Client: What surface of the target does this binder cover?

Consultant: It lies across a patch of bacterial quinolinate synthase made of short helices, a strand and nearby loops, where hydrophobic side chains sit among charged and polar ones. Every structure and outcome here is computed, so a statement about binding reflects a predicted interface and no measurement.

Client: The target sequence is: MTAKDLYHRLRNIRVGGSVCQYSLKKCEELIPVVNEILRLKAEKNAVILVHSYVTPEIVYGVADFVGDSYKLSKDAINTSAKVIVFVAVRFMGETAKILNPDKEVLVPAREQGCTLADCVTAADVRRMREKYPDHTFVCYVNTTAEVKAECDVCVTSANVYKIVEAIPNDKIYFLPDKFMGINLVNEMSRRGIDKTIHFWSGSCYVHEEYTREQIFKIRSEYPEAKIISHPECNADVVANSDFVGGTEQMLDYMRKSPARQFLMLTECGLSSRLQSEFPDKELVGSCTLCKYMKSNALEDIRRVLTSPRPAERVEIAEGVRVRAQKSLEAMFRYAQGEVPAVVRACE

The starting minibinder, our first baseline, is: MSRLERLREALRLLVAKRGFLSDFKDITKKDLRELAYEFIENAKSKDEGYIIHLLVYMIIFYVLAEEDQDKAIKFQKELNRIINEKFK

Predicted complex (target, then binder):
């Protein structure tokens, strides 16, 4: 790849809505490490899977596959590569390892903590199974391998309604997010589907919380803006949102909406993509970048391809891996074909 | 303004997406049921009734933390049935 090729991929990316972040000179500075990674990738028989929230030079420079957790899980199954470099967060690398036990899985993120995945433990799930022994346990994919190993079916926000409807058991226990659980109960009722749905009631929002004062200030400054939030946001944020959904549902909502101003109350990483895809729409207010996704750098990708640190290797006890694999395979079986309808919390 | 009048206004603000669930932290279960039935009875469309019932369920679960999930689910299904009967 030449610096000009890289520049043409990156030239529409802006910081603060007006200044091009990637000049041709910047691309000239990046191209030596980009080309070294591309060479090492071929030498090591490696594939590079990158989450959409990762920095643009990684996404457009070295990625083989780009997407959310669900798409990248499928890409990890379908690859013939010997090594998987998972540029995202640890639980997603765990998912790749669960599905590819014979492949080396490397996670280059400097800060490899979990987000929602740290809010419930495998011990919590086992305790709930004792209380609800006749329930089918459904977990969001943003959970650890150990939690997945104790559950029956994984879901995403995009496929949860389709999967829960298809499960033969009428008794469902949902984790880890209580607001996603409440939305699930409401949607099944609205569809006339008579299932008993219990959900994890503990707080699972481990990142920044928006206060009522912040919401009130934003509403006064931008009275016409549509508020879009993720289901994991706190109750006041979700109650005040015009749309609640996952990443791809948010993009679809924005594409179809006649509104010109949007406030994104979600994990960071979408701003650059949204500015590129919707140049006529304005993102107002603050956007916080997920520090774990942001911690991935080109140099760390180069390093894990040559001399990975022990912590950068994903290792899962075989008993845990086999049980977790069953819940992920159940997700893929139920999720064939159509993506479920977008969740609407308040209209 | 009485306590119940303040709670009615707070629910109206939630319906308008200008309110906060924390404004209900002192509400009793009886107050919440009375407010929910009153607002659904006065709802002008199925969409308005559904929004009210969703917000009431959020209040039950997030603010009235002692509420059993089984009881909350049963109440939420009853409110949805009443809305559907009214606007069928």
């Amino acid at each position: 790849m030449t610096a000009k090729d890289l520049y043409h991929r990156l030239r529409n990316i802006r910081v603060g809505g007006s200044v091009c972040q990637y000049s041709l000179k910047k691309c000239e500075e990046l191209i030596p490490v980009v080309n070294e990674i591309l060479r090492l990738k071929a030498e090591k028989n490696a594939v590079i899977l990158v989450h959409s929230y990762v920095t643009p030079e990684i996404v457009y420079g070295v990625a083989d596959f780009v997407g959310d957790s669900y798409k990248l899980s499928k890409d990890a199954i379908n690859t013939s590569a010997k090594v998987i470099v998972f540029v995202a967060v640890r639980f997603m690398g765990e998912t790749a390892k669960i599905l590819n036990p014979d492949k080396e899985v490397l996670v280059p993120a400097r800060e490899q903590g979990c987000t929602l995945a740290d809010c419930v433990t495998a011990a919590d799930v086992r305790r709930m199974r004792e209380k609800y022994p006749d329930h089918t346990f459904v977990c969001y994919v943003n959970t650890t391998a150990e939690v997945k190993a104790e559950c029956d079916v994984c879901v995403t926000s995009a496929n949860v309604y389709k999967i829960v409807e298809a499960i033969p058991n009428d008794k469902i226990y949902f984790l880890p997010d209580k607001f996603m659980g409440i939305n699930l109960v409401n949607e099944m009722s609205r569809r006339g589907i008579d299932k008993t749905i219990h959900f994890w009631s503990g707080s699972c929002y481990v990142h920044e919380e928006y206060t009522r004062e912040q919401i009130f200030k934003i509403r006064s400054e931008y009275p016409e803006a549509k508020i879009i939030s993720h289901p994991e946001c706190n109750a006041d944020v979700v109650a005040n949102s015009d749309f609640v959904g996952g990443t791809e549902q948010m993009l679809d909502y924005m594409r179809k909406s006649p509104a010109r101003q949007f406030l994104m109350l979600t994990e960071c990483g979408l701003s650059s993509r949204l500015q590129s895809e919707f140049p006529d729409k304005e993102l107002v207010g603050s956007c916080t970048l997920c520090k774990y996704m942001k911690s991935n750098a080109l140099e760390d990708i180069r390093r894990v391809l040559t001399s990975p640190r022990p912590a950068e290797r994903v290792e899962i006890a075989e008993g845990v891996r086999v049980r977790a694999q069953k819940s992920l395979e159940a997700m893929f079986r139920y999720a064939q074909g159509e993506v479920p309808a977008v969740v609407r919390a308040c209209e | 303004m009485s306590r119940l009048e303040r709670l009615r206004e707070a629910l109206r603000l939630l319906v308008a997406k200008r309110g906060f669930l924390s404004d209900f932290k002192d509400i009793t279960k009886k107050d919440l049921r009375e407010l929910a039935y009153e607002f659904i009875e006065n709802a002008k469309s199925k969409d308005e009734g559904y929004i009210i019932h969703l917000l009431v369920y959020m209040i039950i679960f997030y603010v009235l933390a002692e509420e059993d999930q089984d009881k909350a689910i049963k109440f939420q299904k009853e409110l949805n049935r009443i809305i559907n009967e009214k606007f069928k």

The first round takes the binder's glycine 19 to threonine, phenylalanine 20 to aspartate and tyrosine 62 to tryptophan. What happens?

Consultant: Predicted binding is weaker, and the variant has no reliable pose, so its new contacts are unknown. In the baseline loop, Gly19's backbone hydrogen-bonds to target Asn240, and Phe20 rests on target Arg212, Ile215 and Asp236. Tyr62, in helix 3, meets target Phe179, Ile182 and Ala235. Aspartate may suffer beside Asp236, but any of the swaps could be responsible.

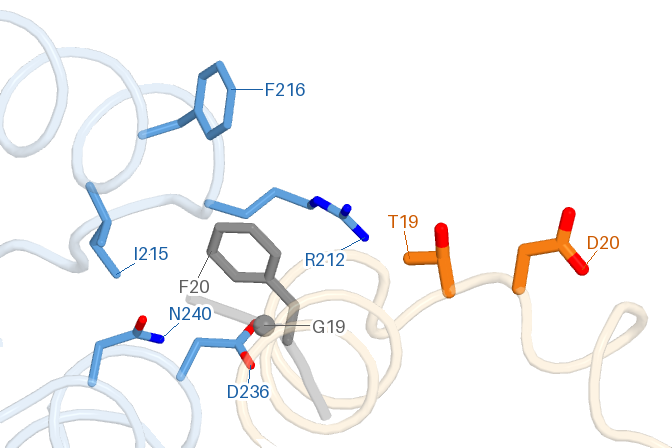
Phenylalanine 20 to aspartate and glycine 19 to threonine, overlaid on the baseline pose near target Arg212, Asp236 and Asn240, with old side chains gray, new ones orange and target residues blue. Only one of the repeated predictions is pictured each time, with dashes for its possible hydrogen bonds; the discussion ignores those that don't recur across predictions.

Client: What about phenylalanine 20 to tyrosine, leucine 54 to aspartate and glutamine 69 to methionine?

Consultant: That is predicted to bind worse, with its placement uncertain. Leu54 in helix 3 packs against target Asn186, while Gln69 in helix 4 lies on target His198 and Phe199 and hydrogen-bonds to the latter's backbone. Methionine cannot reproduce that bond and aspartate brings charge to a packing site, either of which might outweigh the added hydroxyl at 20.

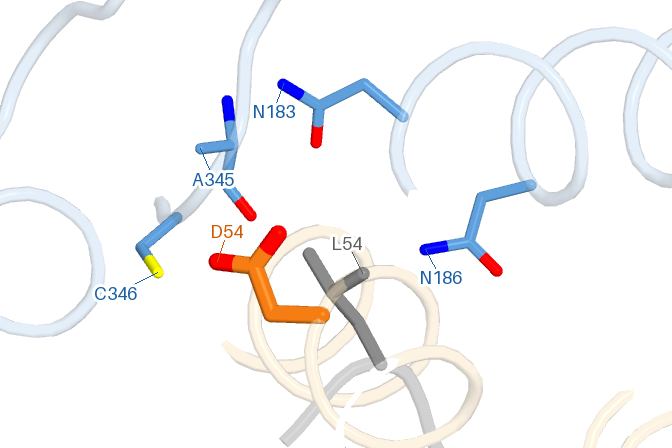
Leucine 54 to aspartate, overlaid on the baseline pose near target Asn183 and Asn186.

Client: And phenylalanine 20 to glutamate, histidine 53 to glutamine and glutamine 69 to arginine?

Consultant: The calculation disfavors them and finds no dependable arrangement. His53 in helix 3 has no consistent target contact at this stage. Suspicion therefore falls on losing Phe20's ring or Gln69's amide, though neither is tested alone here.

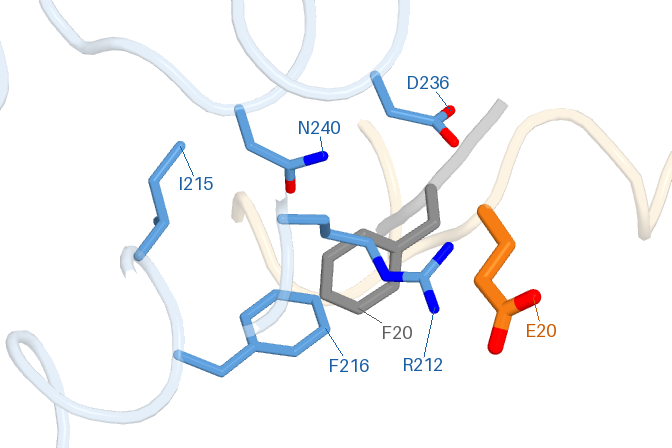
Phenylalanine 20 to glutamate, with target Arg212, Ile215, Phe216 and Asp236.

Client: Next come leucine 14 to phenylalanine, leucine 21 to glycine and methionine 58 to arginine.

Consultant: Predicted binding is weaker, without a trustworthy pose. The loop's Leu21 covers target Ala235, and its backbone hydrogen-bonds to Asp236. Leu14 in helix 1 grazes target Ala239, as does Met58 in helix 3, which also brushes Phe179. Glycine removes packing and loosens a loop, while arginine brings charge to a nonpolar spot; both are plausible costs.

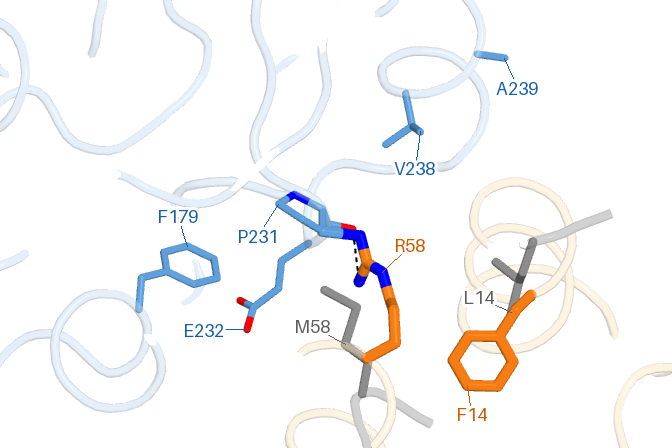
Methionine 58 to arginine and leucine 14 to phenylalanine, with target Phe179, Glu232 and Ala239.

Client: How do alanine 10 to serine, alanine 16 to serine and asparagine 84 to glutamine fare?

Consultant: Predicted binding is stronger, and all three join the baseline. The helix 1 positions, 10 and 16, have no regular target contact before or after. In helix 4, Asn84 has none either, but Gln84 hydrogen-bonds to the backbone of target Ser189, and binder Asn80 now packs on that serine. Glutamine's longer reach may help, although its contribution cannot be separated from the serines'.

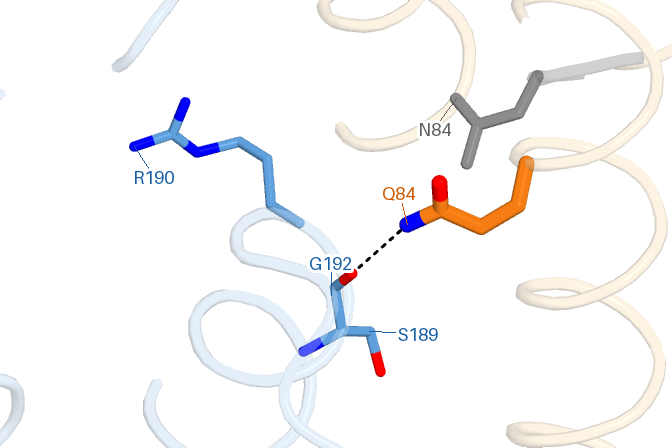
Asparagine 84 to glutamine, with target Ser189, Arg190 and Gly192.

Client: From there, what about leucine 21 to glutamine, tyrosine 50 to methionine and methionine 58 to alanine?

Consultant: The variant is predicted to bind much worse and cannot be placed reliably. In this baseline, Leu21 and Met58 both lean on target Ala235, and Tyr50 in helix 3 lies against target Arg190. A polar amide and a small methyl group would probably cover Ala235 poorly, and Arg190 loses an aromatic partner too.

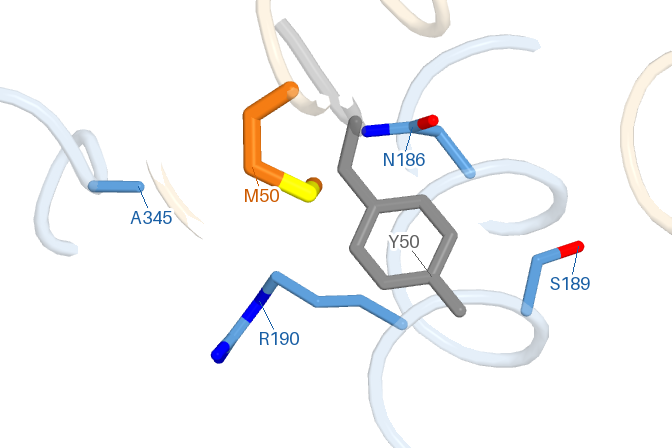
Tyrosine 50 to methionine, overlaid on the baseline pose near target Asn186, Ser189 and Arg190.

Client: What does glutamine 69 to leucine do alone?

Consultant: Predicted binding is far weaker, with no settled pose. Leucine might still pack on target His198 and Phe199, but its side chain cannot hydrogen-bond to the Phe199 backbone. This isolated swap suggests that the target's strand needs glutamine's amide at this spot.

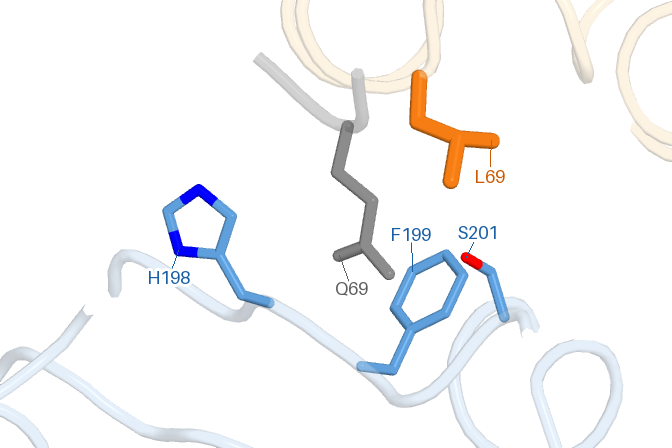
Glutamine 69 to leucine, with target His198, Phe199 and Ser201.

Client: And leucine 21 to tryptophan?

Consultant: It is strongly disfavored by the calculation, and the docking becomes uncertain. Leu21 sits on target Ala235 with its backbone bonded to Asp236. A bulky indole may not fit without pushing that backbone away. The earlier glycine and glutamine variants, though mixed with other swaps, are also consistent with a need for leucine's size and nonpolar character.

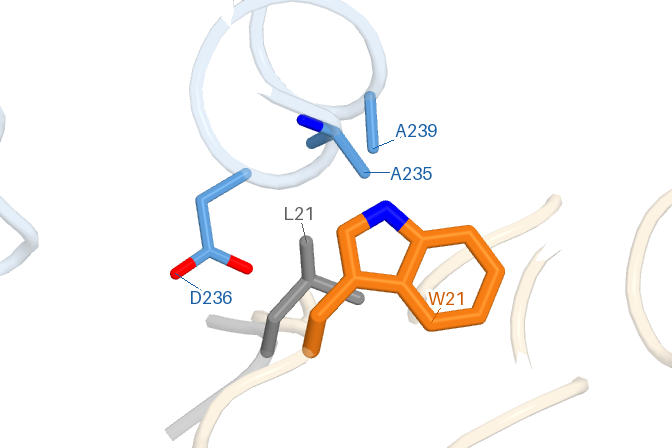
Leucine 21 to tryptophan, with target Ala235, Asp236 and Ala239.

Client: Consider aspartate 23 to asparagine, isoleucine 73 to valine and lysine 77 to alanine.

Consultant: Together they make predicted binding much weaker, leaving no credible pose. The loop's Asp23 forms a salt bridge with target Arg212. In helix 4, Lys77 forms one with target Asp194, and Ile73 packs on His198. The swaps remove those charges and shorten the packing side chain, so the cost could be shared.

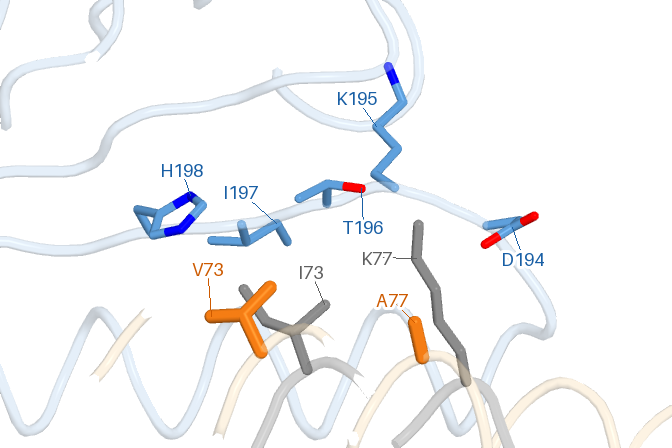
Isoleucine 73 to valine and lysine 77 to alanine, with target Asp194, Thr196 and His198.

Client: What about lysine 17 to glutamate, serine 22 to proline and phenylalanine 61 to methionine?

Consultant: This set is predicted to bind far worse, with no firm placement. In the loop, Lys17 lies along target Asn240 and Ser241 and bonds to the serine's backbone, while Ser22 lightly touches target Arg212 and Asp236. Phe61 in helix 3 packs on target Ile182 and Phe199, its backbone bonded to Lys178. Charge reversal, a stiffened loop or the lost ring could each explain it.

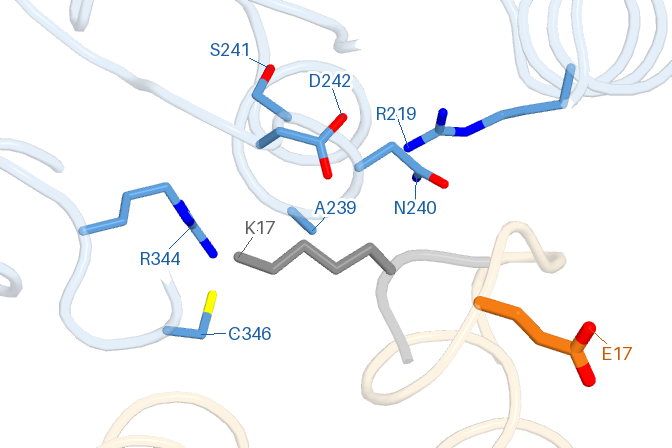
Lysine 17 to glutamate, overlaid on the baseline pose near target Asn240, Ser241 and Asp242.

Client: Now take arginine 18 to isoleucine, tyrosine 57 to tryptophan and glutamine 69 to serine.

Consultant: The calculation heavily disfavors the combination, and its pose is unreliable. The loop's Arg18 lies against target Arg219, and Tyr57 in helix 3 rests on target Ile182 and Val185. Tryptophan may crowd that site, and serine is probably too short to take over Gln69's hydrogen bond.

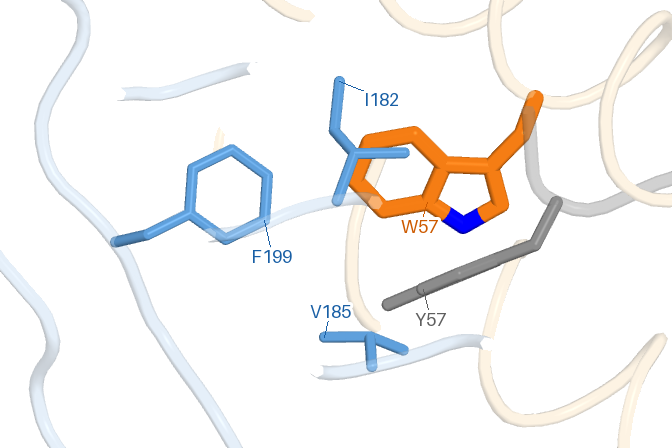
Tyrosine 57 to tryptophan, with target Ile182, Val185 and Phe199.

Client: What about arginine 18 to isoleucine by itself?

Consultant: Predicted binding is much weaker, again without a secure pose. Removing a positive charge beside target Arg219 might seem helpful, but Arg18 also packs against it. Perhaps that packing matters more, or branched isoleucine distorts the loop. Since this swap is so costly alone, the previous round says little about its companions.

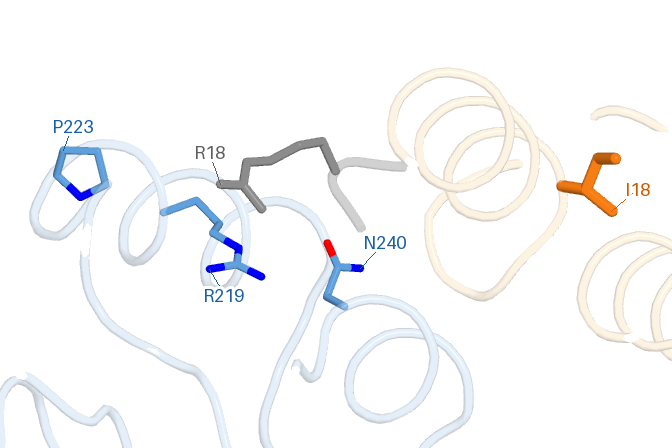
Arginine 18 to isoleucine, overlaid on the baseline pose near target Arg219, Pro223 and Asn240.

Client: And leucine 14 to asparagine?

Consultant: It is predicted to bind worse, and its position on the target is unresolved. Leu14 only skims target Ala239, so the contacts hardly explain this. Leucine may support the binder's own fold in a way that neither asparagine nor the earlier phenylalanine matches.

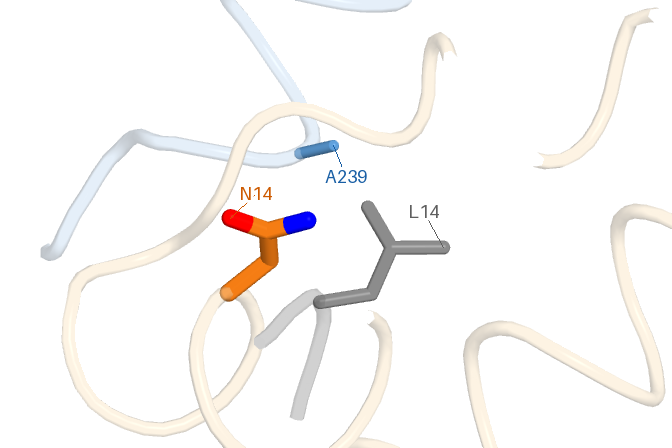
Leucine 14 to asparagine, overlaid on the baseline pose beside target Ala239.

Client: How about leucine 21 to phenylalanine, tyrosine 62 to histidine and glutamine 84 to phenylalanine?

Consultant: Predicted binding is far weaker, with no convincing pose. Phenylalanine may crowd Leu21's place on target Ala235, as tryptophan seems to. Histidine offers less surface than Tyr62 to target Phe179 and Ala235, and Phe84 cannot keep the side-chain bond to target Ser189. Their separate effects are unknown.

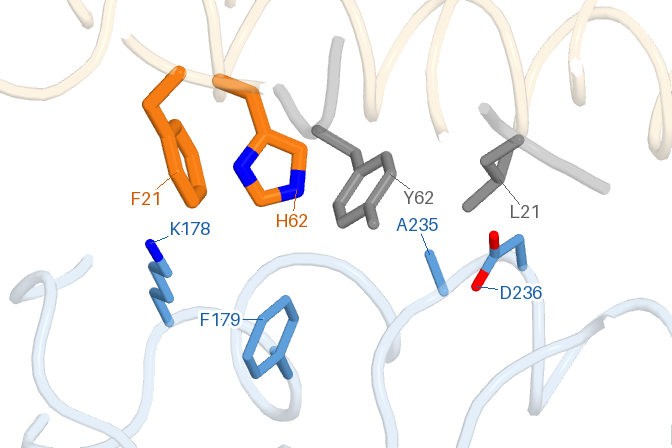
Tyrosine 62 to histidine and leucine 21 to phenylalanine, with target Lys178, Phe179, Ala235 and Asp236.

Client: What follows from aspartate 23 to leucine, aspartate 70 to glutamate and isoleucine 73 to leucine?

Consultant: They are strongly disfavored by the calculation, which cannot dock the variant with confidence. Leucine at 23 gives up the salt bridge to target Arg212. In helix 4, Asp70 hydrogen-bonds to target His198 and Ile73 packs on it, so even conservative changes of length or branching might disturb that fit.

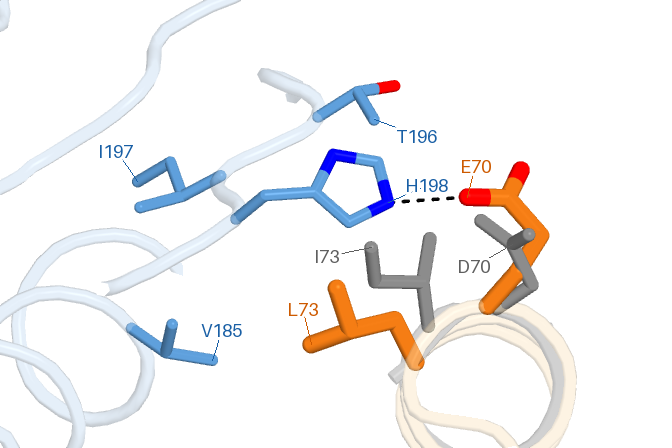
Isoleucine 73 to leucine and aspartate 70 to glutamate, with target Thr196, Ile197 and His198.

Client: And alanine 65 to isoleucine?

Consultant: Predicted binding is much stronger, and this becomes the baseline. Neither residue makes lasting target contact from this loop after helix 3. Nearby, however, binder Tyr62 gains packing on target Lys178 and Ile182 and a hydrogen bond to the Phe179 backbone. Gln69 stops packing on target Phe199 but keeps its hydrogen bond. Isoleucine may act indirectly, bracing the binder so that Tyr62 seats better.

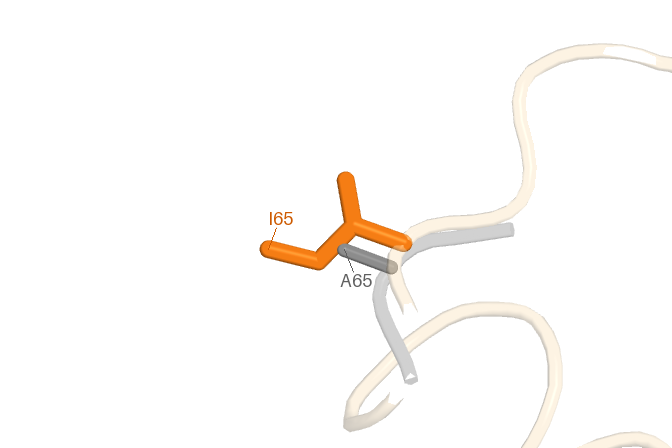
Alanine 65 to isoleucine, with no target residue near enough to be drawn.

Client: Which design comes out best overall?

Consultant: The one carrying Ser10, Ser16, Ile65 and Gln84. It is predicted to bind far better than the start, with a confidently modelled interface. Its sequence is: MSRLERLRESLRLLVSKRGFLSDFKDITKKDLRELAYEFIENAKSKDEGYIIHLLVYMIIFYVLIEEDQDKAIKFQKELNRIIQEKFK

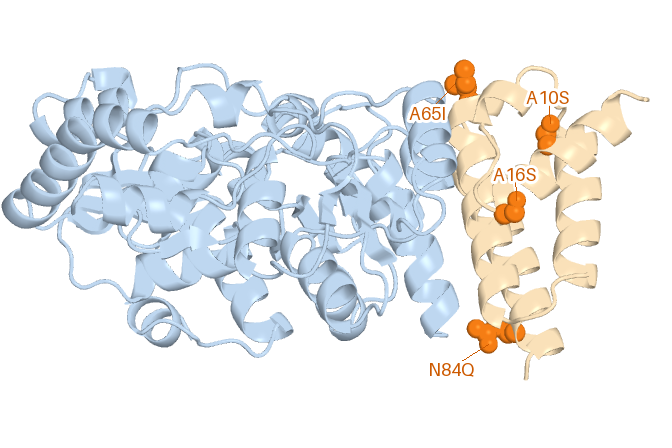
The final complex, with the target pale blue, the binder pale orange and side chains that differ from the start as orange spheres.

Client: So what does this target want from a binder?

Consultant: The predictions favor a loop with leucine at 21 on target Ala235, arginine at 18 beside Arg219, an aromatic ring at 20 near Phe216, and a negative charge at 23 for Arg212. Along helix 3, they favor Leu54, Tyr57, Met58, Phe61 and Tyr62 covering the target's largely hydrophobic patch around Phe179, Ile182 and Phe199. Helix 4 supplies polar partners: Gln69 for the Phe199 backbone, Asp70 for His198, Lys77 for Asp194 and Gln84 for Ser189. Behind the interface, isoleucine is favored over alanine at 65.

Single swaps argue against tryptophan at 21, leucine at 69, isoleucine at 18 and asparagine at 14. Grouped swaps suggest, less firmly, that the calculation also disfavors removing salt bridges or putting charges where nonpolar side chains pack.